The binder covers a surface of a bacterial PUA domain-containing protein that is assembled from short helices, strands and loops, and that mixes exposed aromatic side chains with basic and acidic ones. The starting design is a helical minibinder of 78 residues, which meets this surface with its first, third and fourth helices. All structures and binding changes are computed, not measured, and come from a structure prediction model's assessment of each variant's interface.

Target sequence: MMSIRLKSKRDKSVLRRHPWVFSGAISSCEGELAPGETVDVYSADGEWLAAGAFSPDSQIRARIWTWERGAVIDAGFMASVVDQAVSAREGASRLQATTAVRLVNGESDGLPGVIVDRYADTLVCQFLSAGAERWKRELVVALRERVQCSCVFERSDTDARRKEGLPPSAMPST

Starting design: GLSEVEAFELADAKAATAENMTPKEVKKMYKKMKKAAKKQGDKELFMYFYDRFFTAAEDMDGYEDLVLEVLDDDDDDD

In silico complex, binder last:
Amino acid sequence: MMSIRLKSKRDKSVLRRHPWVFSGAISSCEGELAPGETVDVYSADGEWLAAGAFSPDSQIRARIWTWERGAVIDAGFMASVVDQAVSAREGASRLQATTAVRLVNGESDGLPGVIVDRYADTLVCQFLSAGAERWKRELVVALRERVQCSCVFERSDTDARRKEGLPPSAMPST
Amino acid sequence: GLSEVEAFELADAKAATAENMTPKEVKKMYKKMKKAAKKQGDKELFMYFYDRFFTAAEDMDGYEDLVLEVLDDDDDDD
């Protein structure tokens, strides 16, 4: 069980569904908190607020996956959120018009640190947070199952990864 | 389409300028961009810019207090 507890008066942004928990807002941590692993976020009064990905080397110490109690952050969660992001673009008719479209837009789609652009039959991905890196394999599987594509590339922004404490990474996938 | 991805890429370049800003400049730019996004209705582009902008500024002194202050002030600026 991994959790963080917020300081009094430092939970306003989480209550407004802002996806970031800053290191200065945290009063205590419990459990073995490893990079990218899921943590439960609690108010100062002990009320569960959210589940997020832990980022030990960033002042953005946790990036929230969900504010829905009972959700389990696993491969099924990743597949579900990928499906929702792609479906939103299909509903907006964005996938019909061009050879280049953004299918996943990070926090806006409930996938902090994950950016997916489609160029014709190729997906170009960025994994910019510890959580995105931790779930990268599951996300690529979900994308390949949901979106017809011939290959998936990683071309992650090096500066963003450095600020997150991640090594430079490129993961060619077939 | 293609112009959509280019808009996000342009937002990336603009957001990266935060790396060299003071806390006062960061606060001012955020407020300017929020007003522009509200006026234009580009909510998705603004949320992306906001994420990249504050990520680029992460190393500045007083960053955490600035971000919390900015979020707390948002309701009062309307």

Each variant is made from the working design, the best obtained up to that point, and is compared with it.

## Variant 1: Leu71Ile

The predicted affinity conferred by Leu71Ile exceeds that of the starting design. Leu71, in binder helix 4, rests against target His18. Isoleucine keeps that contact and also reaches target Ser13. The two side chains are equally large and both nonpolar, so the gain probably comes from shape, with the branch nearer the backbone fitting this spot more closely. The variant becomes the working design.

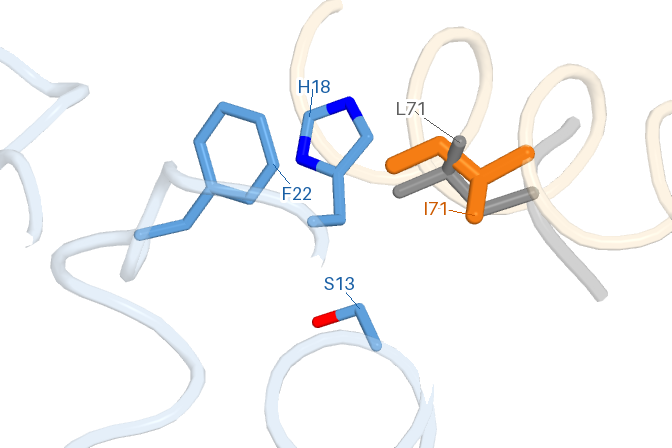
Leu71Ile beside target Ser13, His18 and Phe22, with the old side chain in gray, the new one in orange and target residues in blue. In every panel, a dashed line is a polar contact in that particular model; the text follows the consensus of the predictions, so the two can differ.

## Variant 2: Glu64Phe

After Glu64Phe, the computed affinity for the target is much lower. Glu64, in binder helix 4, lies against target Phe22 and hydrogen-bonds to Ser23 and the backbone of Gly24. The model cannot place the variant reliably, so its contacts are unknown. A phenyl ring might seem a natural neighbour for Phe22, but it cannot supply these hydrogen bonds, which plausibly explains the loss. Glu64 is retained.

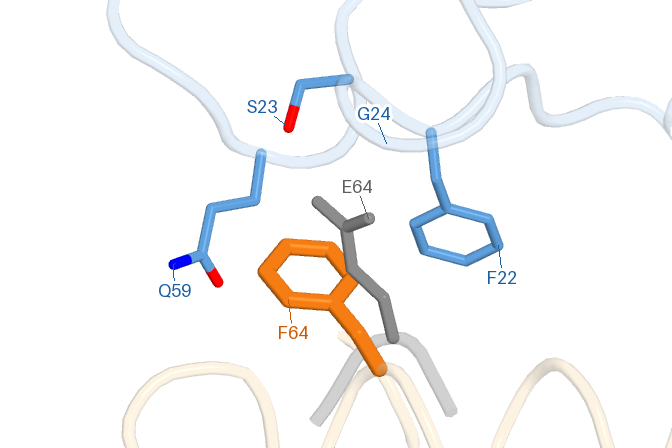
Glu64Phe with target Phe22, Ser23, Gly24 and Gln59.

## Variant 3: Glu4Arg and Asp75Glu

Given Glu4Arg and Asp75Glu, the variant is expected to fall short of the working design in binding the target. Glu4, in binder helix 1, forms a salt bridge with target Arg94, while Asp75, in helix 4, packs and pairs with target Arg16. No dependable bound structure emerges for the variant. Reversing a charge beside an arginine is the more drastic change and the likelier cause, but the effects of the two edits cannot be separated. Neither is kept.

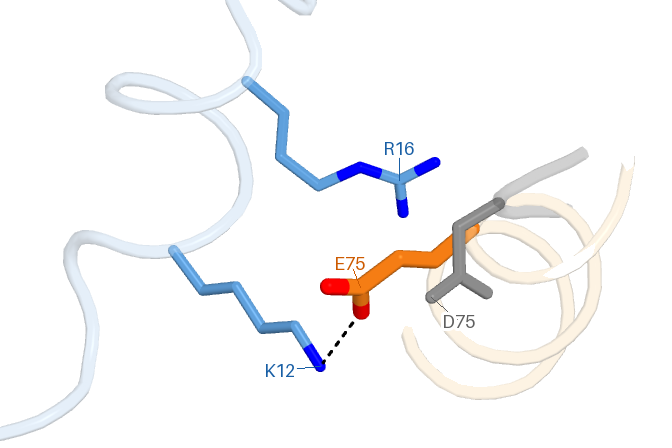
Asp75Glu with target Lys12 and Arg16.

## Variant 4: Asp75His

According to the structural model, Asp75His leaves binding to the target essentially unaffected. Histidine, in binder helix 4, still lies against target Arg16 but gives up the salt bridge that aspartate makes. That charge pair therefore seems dispensable, perhaps because it competes with water or because the ring's packing compensates. With no clear gain, the working design keeps Asp75.

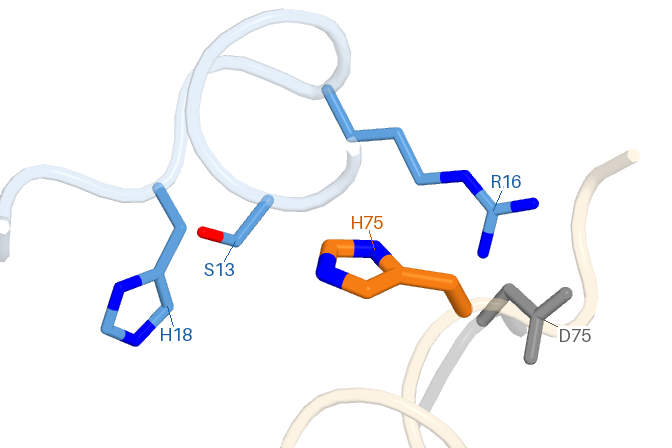
Asp75His with target Ser13, Arg16 and His18.

## Variant 5: Glu9Asn

The predicted affinity conferred by Glu9Asn trails that of the working design by a wide margin. Glu9, in binder helix 1, only grazes target Tyr119, and the variant's placement is uncertain. So faint a contact does not explain the result. Asparagine favors helices less than glutamate does and may unsettle the binder itself. The edit is dropped.

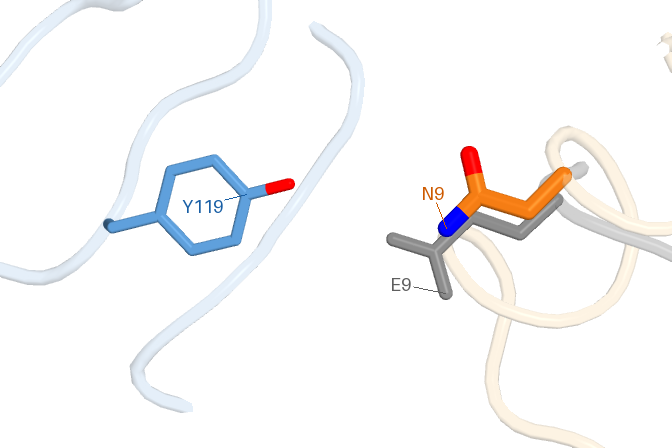
Glu9Asn with target Tyr119.

## Variant 6: Glu58Ile

After Glu58Ile, the modelled affinity for the target is higher. Glu58, at the end of binder helix 3, packs and hydrogen-bonds against target Ser58 and Gln59 in a loop. Isoleucine loses the side-chain hydrogen bonds, but its backbone remains bonded to Gln59, and its side chain now nestles against Gln59, Ile60 and Lys163. Elsewhere, binder Glu64 gains a salt bridge with target Arg10.

Nonpolar contact with Ile60 and the hydrocarbon portions of its neighbours appears to be worth more here than the polar bonds surrendered. Ile58 joins Ile71 in the working design.

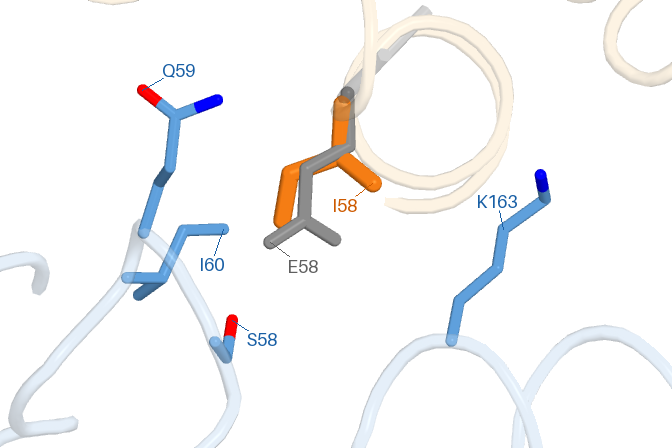
Glu58Ile with target Ser58, Gln59, Ile60 and Lys163.

## Variant 7: Met47Lys and Asp51Thr

Given Met47Lys and Asp51Thr, the variant is expected to bind the target far more weakly than the working design. Both positions are in binder helix 3. Met47 brushes target Ser108, while Asp51 lies against target Trp20 and pairs with Arg63, close to the like charge of Glu107. The model settles on no trustworthy complex. Either the new positive charge or the missing salt bridge could be responsible, and this variant cannot distinguish them. Both edits are set aside.

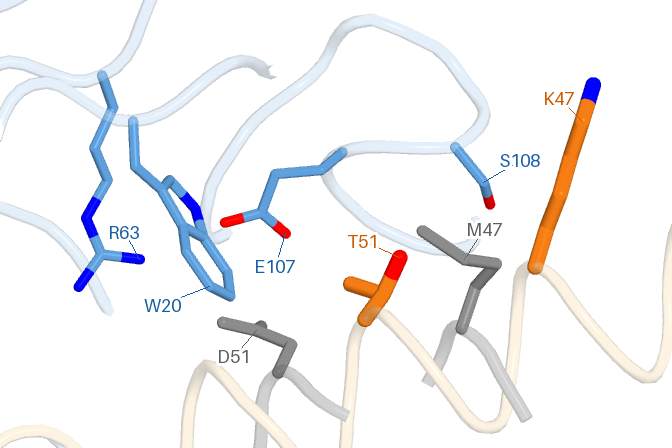
Met47Lys and Asp51Thr with target Trp20, Arg63, Glu107 and Ser108.

## Variant 8: Tyr50Phe and Asp72Glu

According to the structural model, Tyr50Phe together with Asp72Glu increases binding to the target. Tyr50, in binder helix 3, sits against target His18 and Trp20 and hydrogen-bonds to His18. Phenylalanine lacks the hydroxyl but stays against both rings. In helix 4, the salt bridge from Asp72 to target Lys12 gives way to packing between the longer Glu72 and the same lysine. Binder Met47 also settles against target Ser108.

The polar interactions lost are apparently not essential, although the gain cannot be assigned to either edit alone. Both enter the working design.

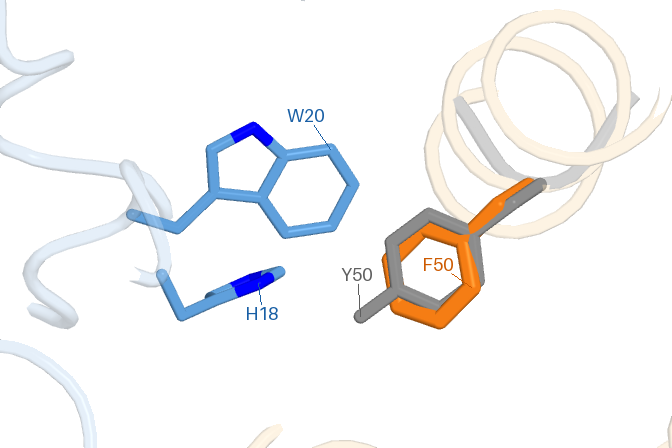
Tyr50Phe with target His18 and Trp20.

## Variant 9: Asp51Thr

The predicted affinity conferred by Asp51Thr roughly equals that of the working design. Threonine, in binder helix 3, stays against target Trp20. It forfeits the salt bridge with Arg63, but packs against Glu107 without the repulsion that aspartate faces. Binder Arg52 gains contact with target Leu128 and a salt bridge with Asp157, while the binder's Met47 loses target Ser108 and its Val67 loses target Trp20.

These changes appear to cancel. The result casts suspicion on Met47Lys in variant 7, though that edit is not tested alone and the working design has since changed. Asp51 stays.

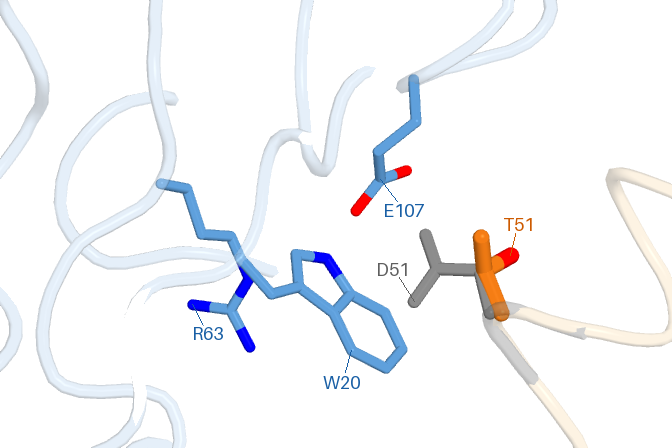
Asp51Thr with target Trp20, Arg63 and Glu107.

## Variant 10: Glu64Ser

After Glu64Ser, the computed affinity for the target is far lower. Serine, in binder helix 4, preserves the hydrogen bond to the backbone of target Gly24 but loses the bond to Ser23 and the packing against Phe22. Nearby contacts shift: binder Tyr63 gains target Gln59 and binder Leu68 gains target Gly24 and Ala25, while binder Val67 and Glu72 part from target Trp20 and Lys12, respectively.

Together with Glu64Phe, this suggests that the position needs both reach and a polar tip, and that each replacement offers only one. Glu64 remains.

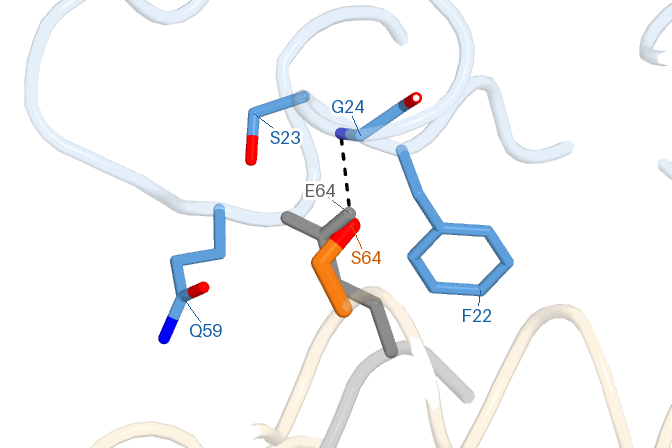
Glu64Ser with target Phe22, Ser23, Gly24 and Gln59.

## Variant 11: Ala56Ser

Given Ala56Ser, the variant is expected to fall well short of the working design in binding the target. Ala56, in binder helix 3, makes only glancing contact with target Lys163, and the serine variant cannot be positioned with confidence. The contacts offer no explanation. Alanine may matter mainly for the helix or its packing within the binder. The edit is not adopted.

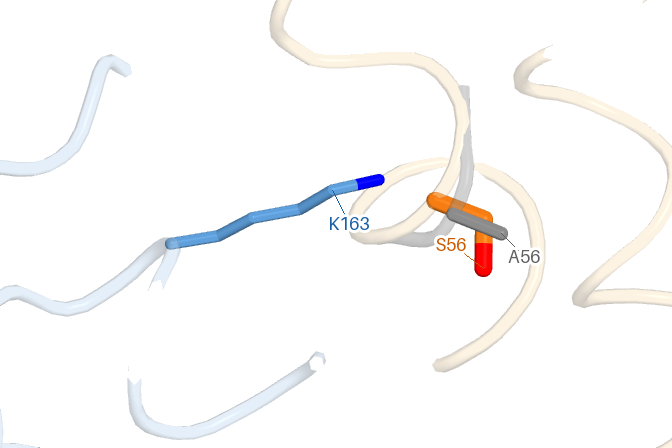
Ala56Ser with target Lys163.

## Variant 12: Glu44Asp and Ala56Ser

According to the structural model, Glu44Asp combined with Ala56Ser sharply decreases binding to the target. Glu44, in binder helix 3, forms a salt bridge with target Arg89 and meets Asn105 through packing and a backbone hydrogen bond, with the acidic Asp109 nearby. Ala56 skims target Lys163. The variant's binding mode is unresolved. A shorter acid might reach Arg89 less easily, but Ala56Ser alone already gives a large predicted loss, so the effect of Glu44Asp is unknown. The working design is unchanged.

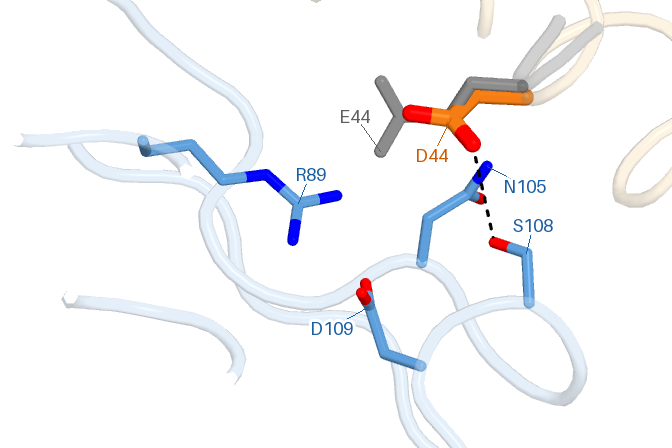
Glu44Asp with target Arg89, Asn105, Ser108 and Asp109.

## Variant 13: Tyr63Trp

The predicted affinity conferred by Tyr63Trp lies far below that of the working design. Tyr63, in binder helix 4, packs against target Phe22, whereas the tryptophan variant yields no reliable arrangement. Aromatic character alone is evidently insufficient, and the larger double ring may not fit the available space. Tyr63 is kept.

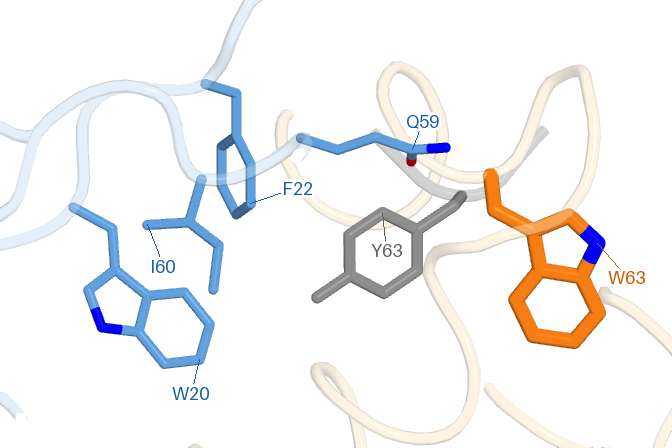
Tyr63Trp with target Trp20, Phe22, Gln59 and Ile60.

## Variant 14: Ala56Tyr

After Ala56Tyr, the modelled affinity for the target is much lower. Despite its size, tyrosine in binder helix 3 adds only a marginal contact with target Asp157 to the faint one with Lys163. Binder Asp51 gains packing against target Glu107, but binder Phe50 loses target His18, and binder Asp12 comes near the like charge of Asp157. Since serine also fares poorly here, bulk cannot be the whole explanation. A compact, nonpolar, helix-favoring residue may help keep this helix seated. Ala56 is preserved.

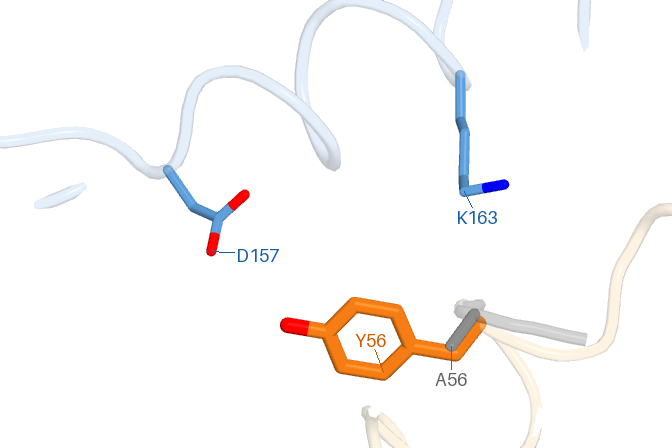
Ala56Tyr with target Asp157 and Lys163.

## Variant 15: Val67Glu

Given Val67Glu, the variant is expected to bind the target much less well than the working design. Val67, in binder helix 4, rests on target Trp20 and Phe22. The model finds no convincing position for the variant. A carboxylate pressed against these rings would probably shed water without finding a compensating charge. The edit is discarded.

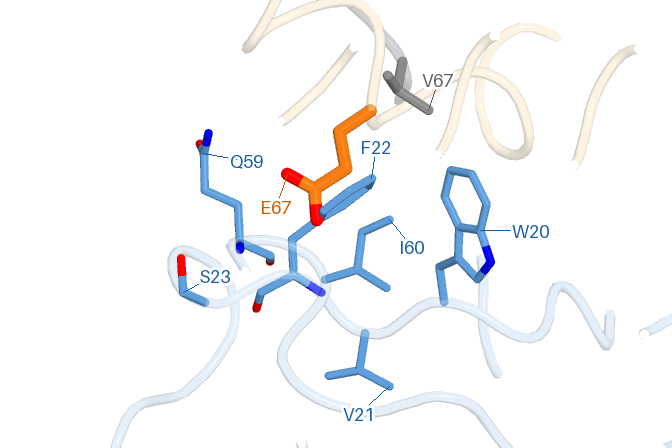
Val67Glu laid onto the earlier design's pose, with target Trp20, Val21, Phe22, Ser23, Gln59 and Ile60.

## Variant 16: Glu4Val

According to the structural model, Glu4Val decreases binding to the target. In the working design, Glu4 of binder helix 1 now hydrogen-bonds to the backbone of target Arg102. Valine makes no persistent contact, and neighbouring binder Val5 loses its hold on target Val101. Glutamate thus seems to help secure this end of the helix, a reading also compatible with the variant carrying Glu4Arg. Glu4 stays in place.

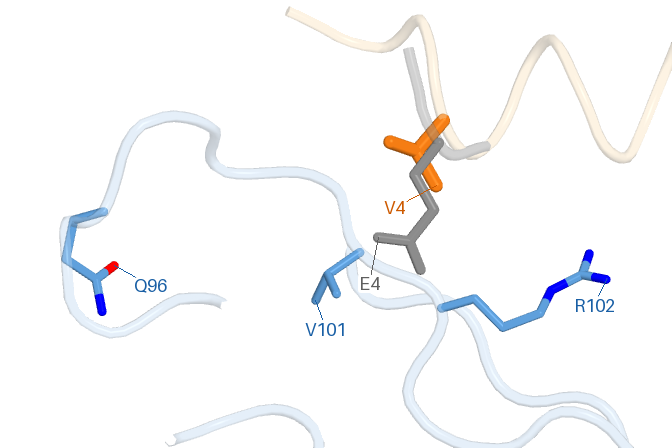
Glu4Val with target Gln96, Val101 and Arg102.

## The final design and the target's preferences

The best design overall is variant 8, which carries Tyr50Phe, Glu58Ile, Leu71Ile and Asp72Glu. Its interface is modelled with confidence, and its predicted binding is far stronger than that of the starting design.

Final design: GLSEVEAFELADAKAATAENMTPKEVKKMYKKMKKAAKKQGDKELFMYFFDRFFTAAIDMDGYEDLVLEVIEDDDDDD

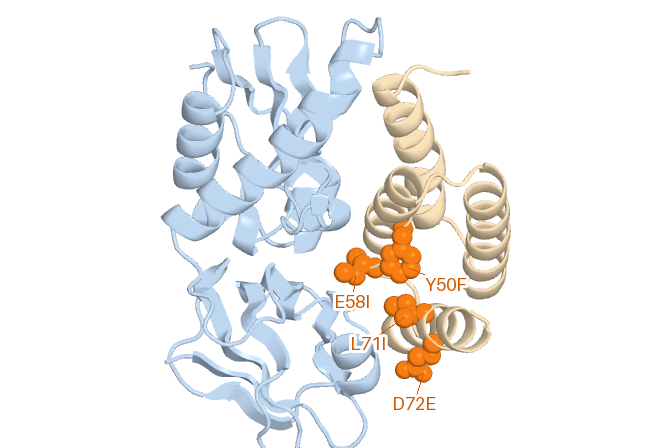
The whole final complex, with the target in pale blue, the binder in pale orange and side chains that differ from the start as orange spheres.

The predictions favor close-fitting, largely nonpolar side chains over the target's His18, Trp20 and Phe22. The binder supplies Phe50, Phe54, Tyr63, Val67, Leu68 and Ile71 there, with Ile58 against the adjoining target Gln59, Ile60 and Lys163. Binder Val5, Phe8 and Tyr48 cover a further patch around target Arg102, although, like Phe54 and Leu68, they are not varied.

Among polar binder positions, the predictions favor glutamate at 64, where it spans target Phe22 to Gly24, and at 4, where it reaches the target backbone. Salt bridges appear more negotiable, since threonine is tolerated at 51, histidine is tolerated at 75, and Glu72 accompanies a gain without pairing with target Lys12. The separate value of the bridge from binder Glu44 to target Arg89 remains open.

The predictions argue against an acid at binder position 67, a larger ring at 63, a short or purely nonpolar side chain at 64, and possibly lysine at 47. They also favor leaving Glu9 and Ala56 in place, even though both make little contact with the target.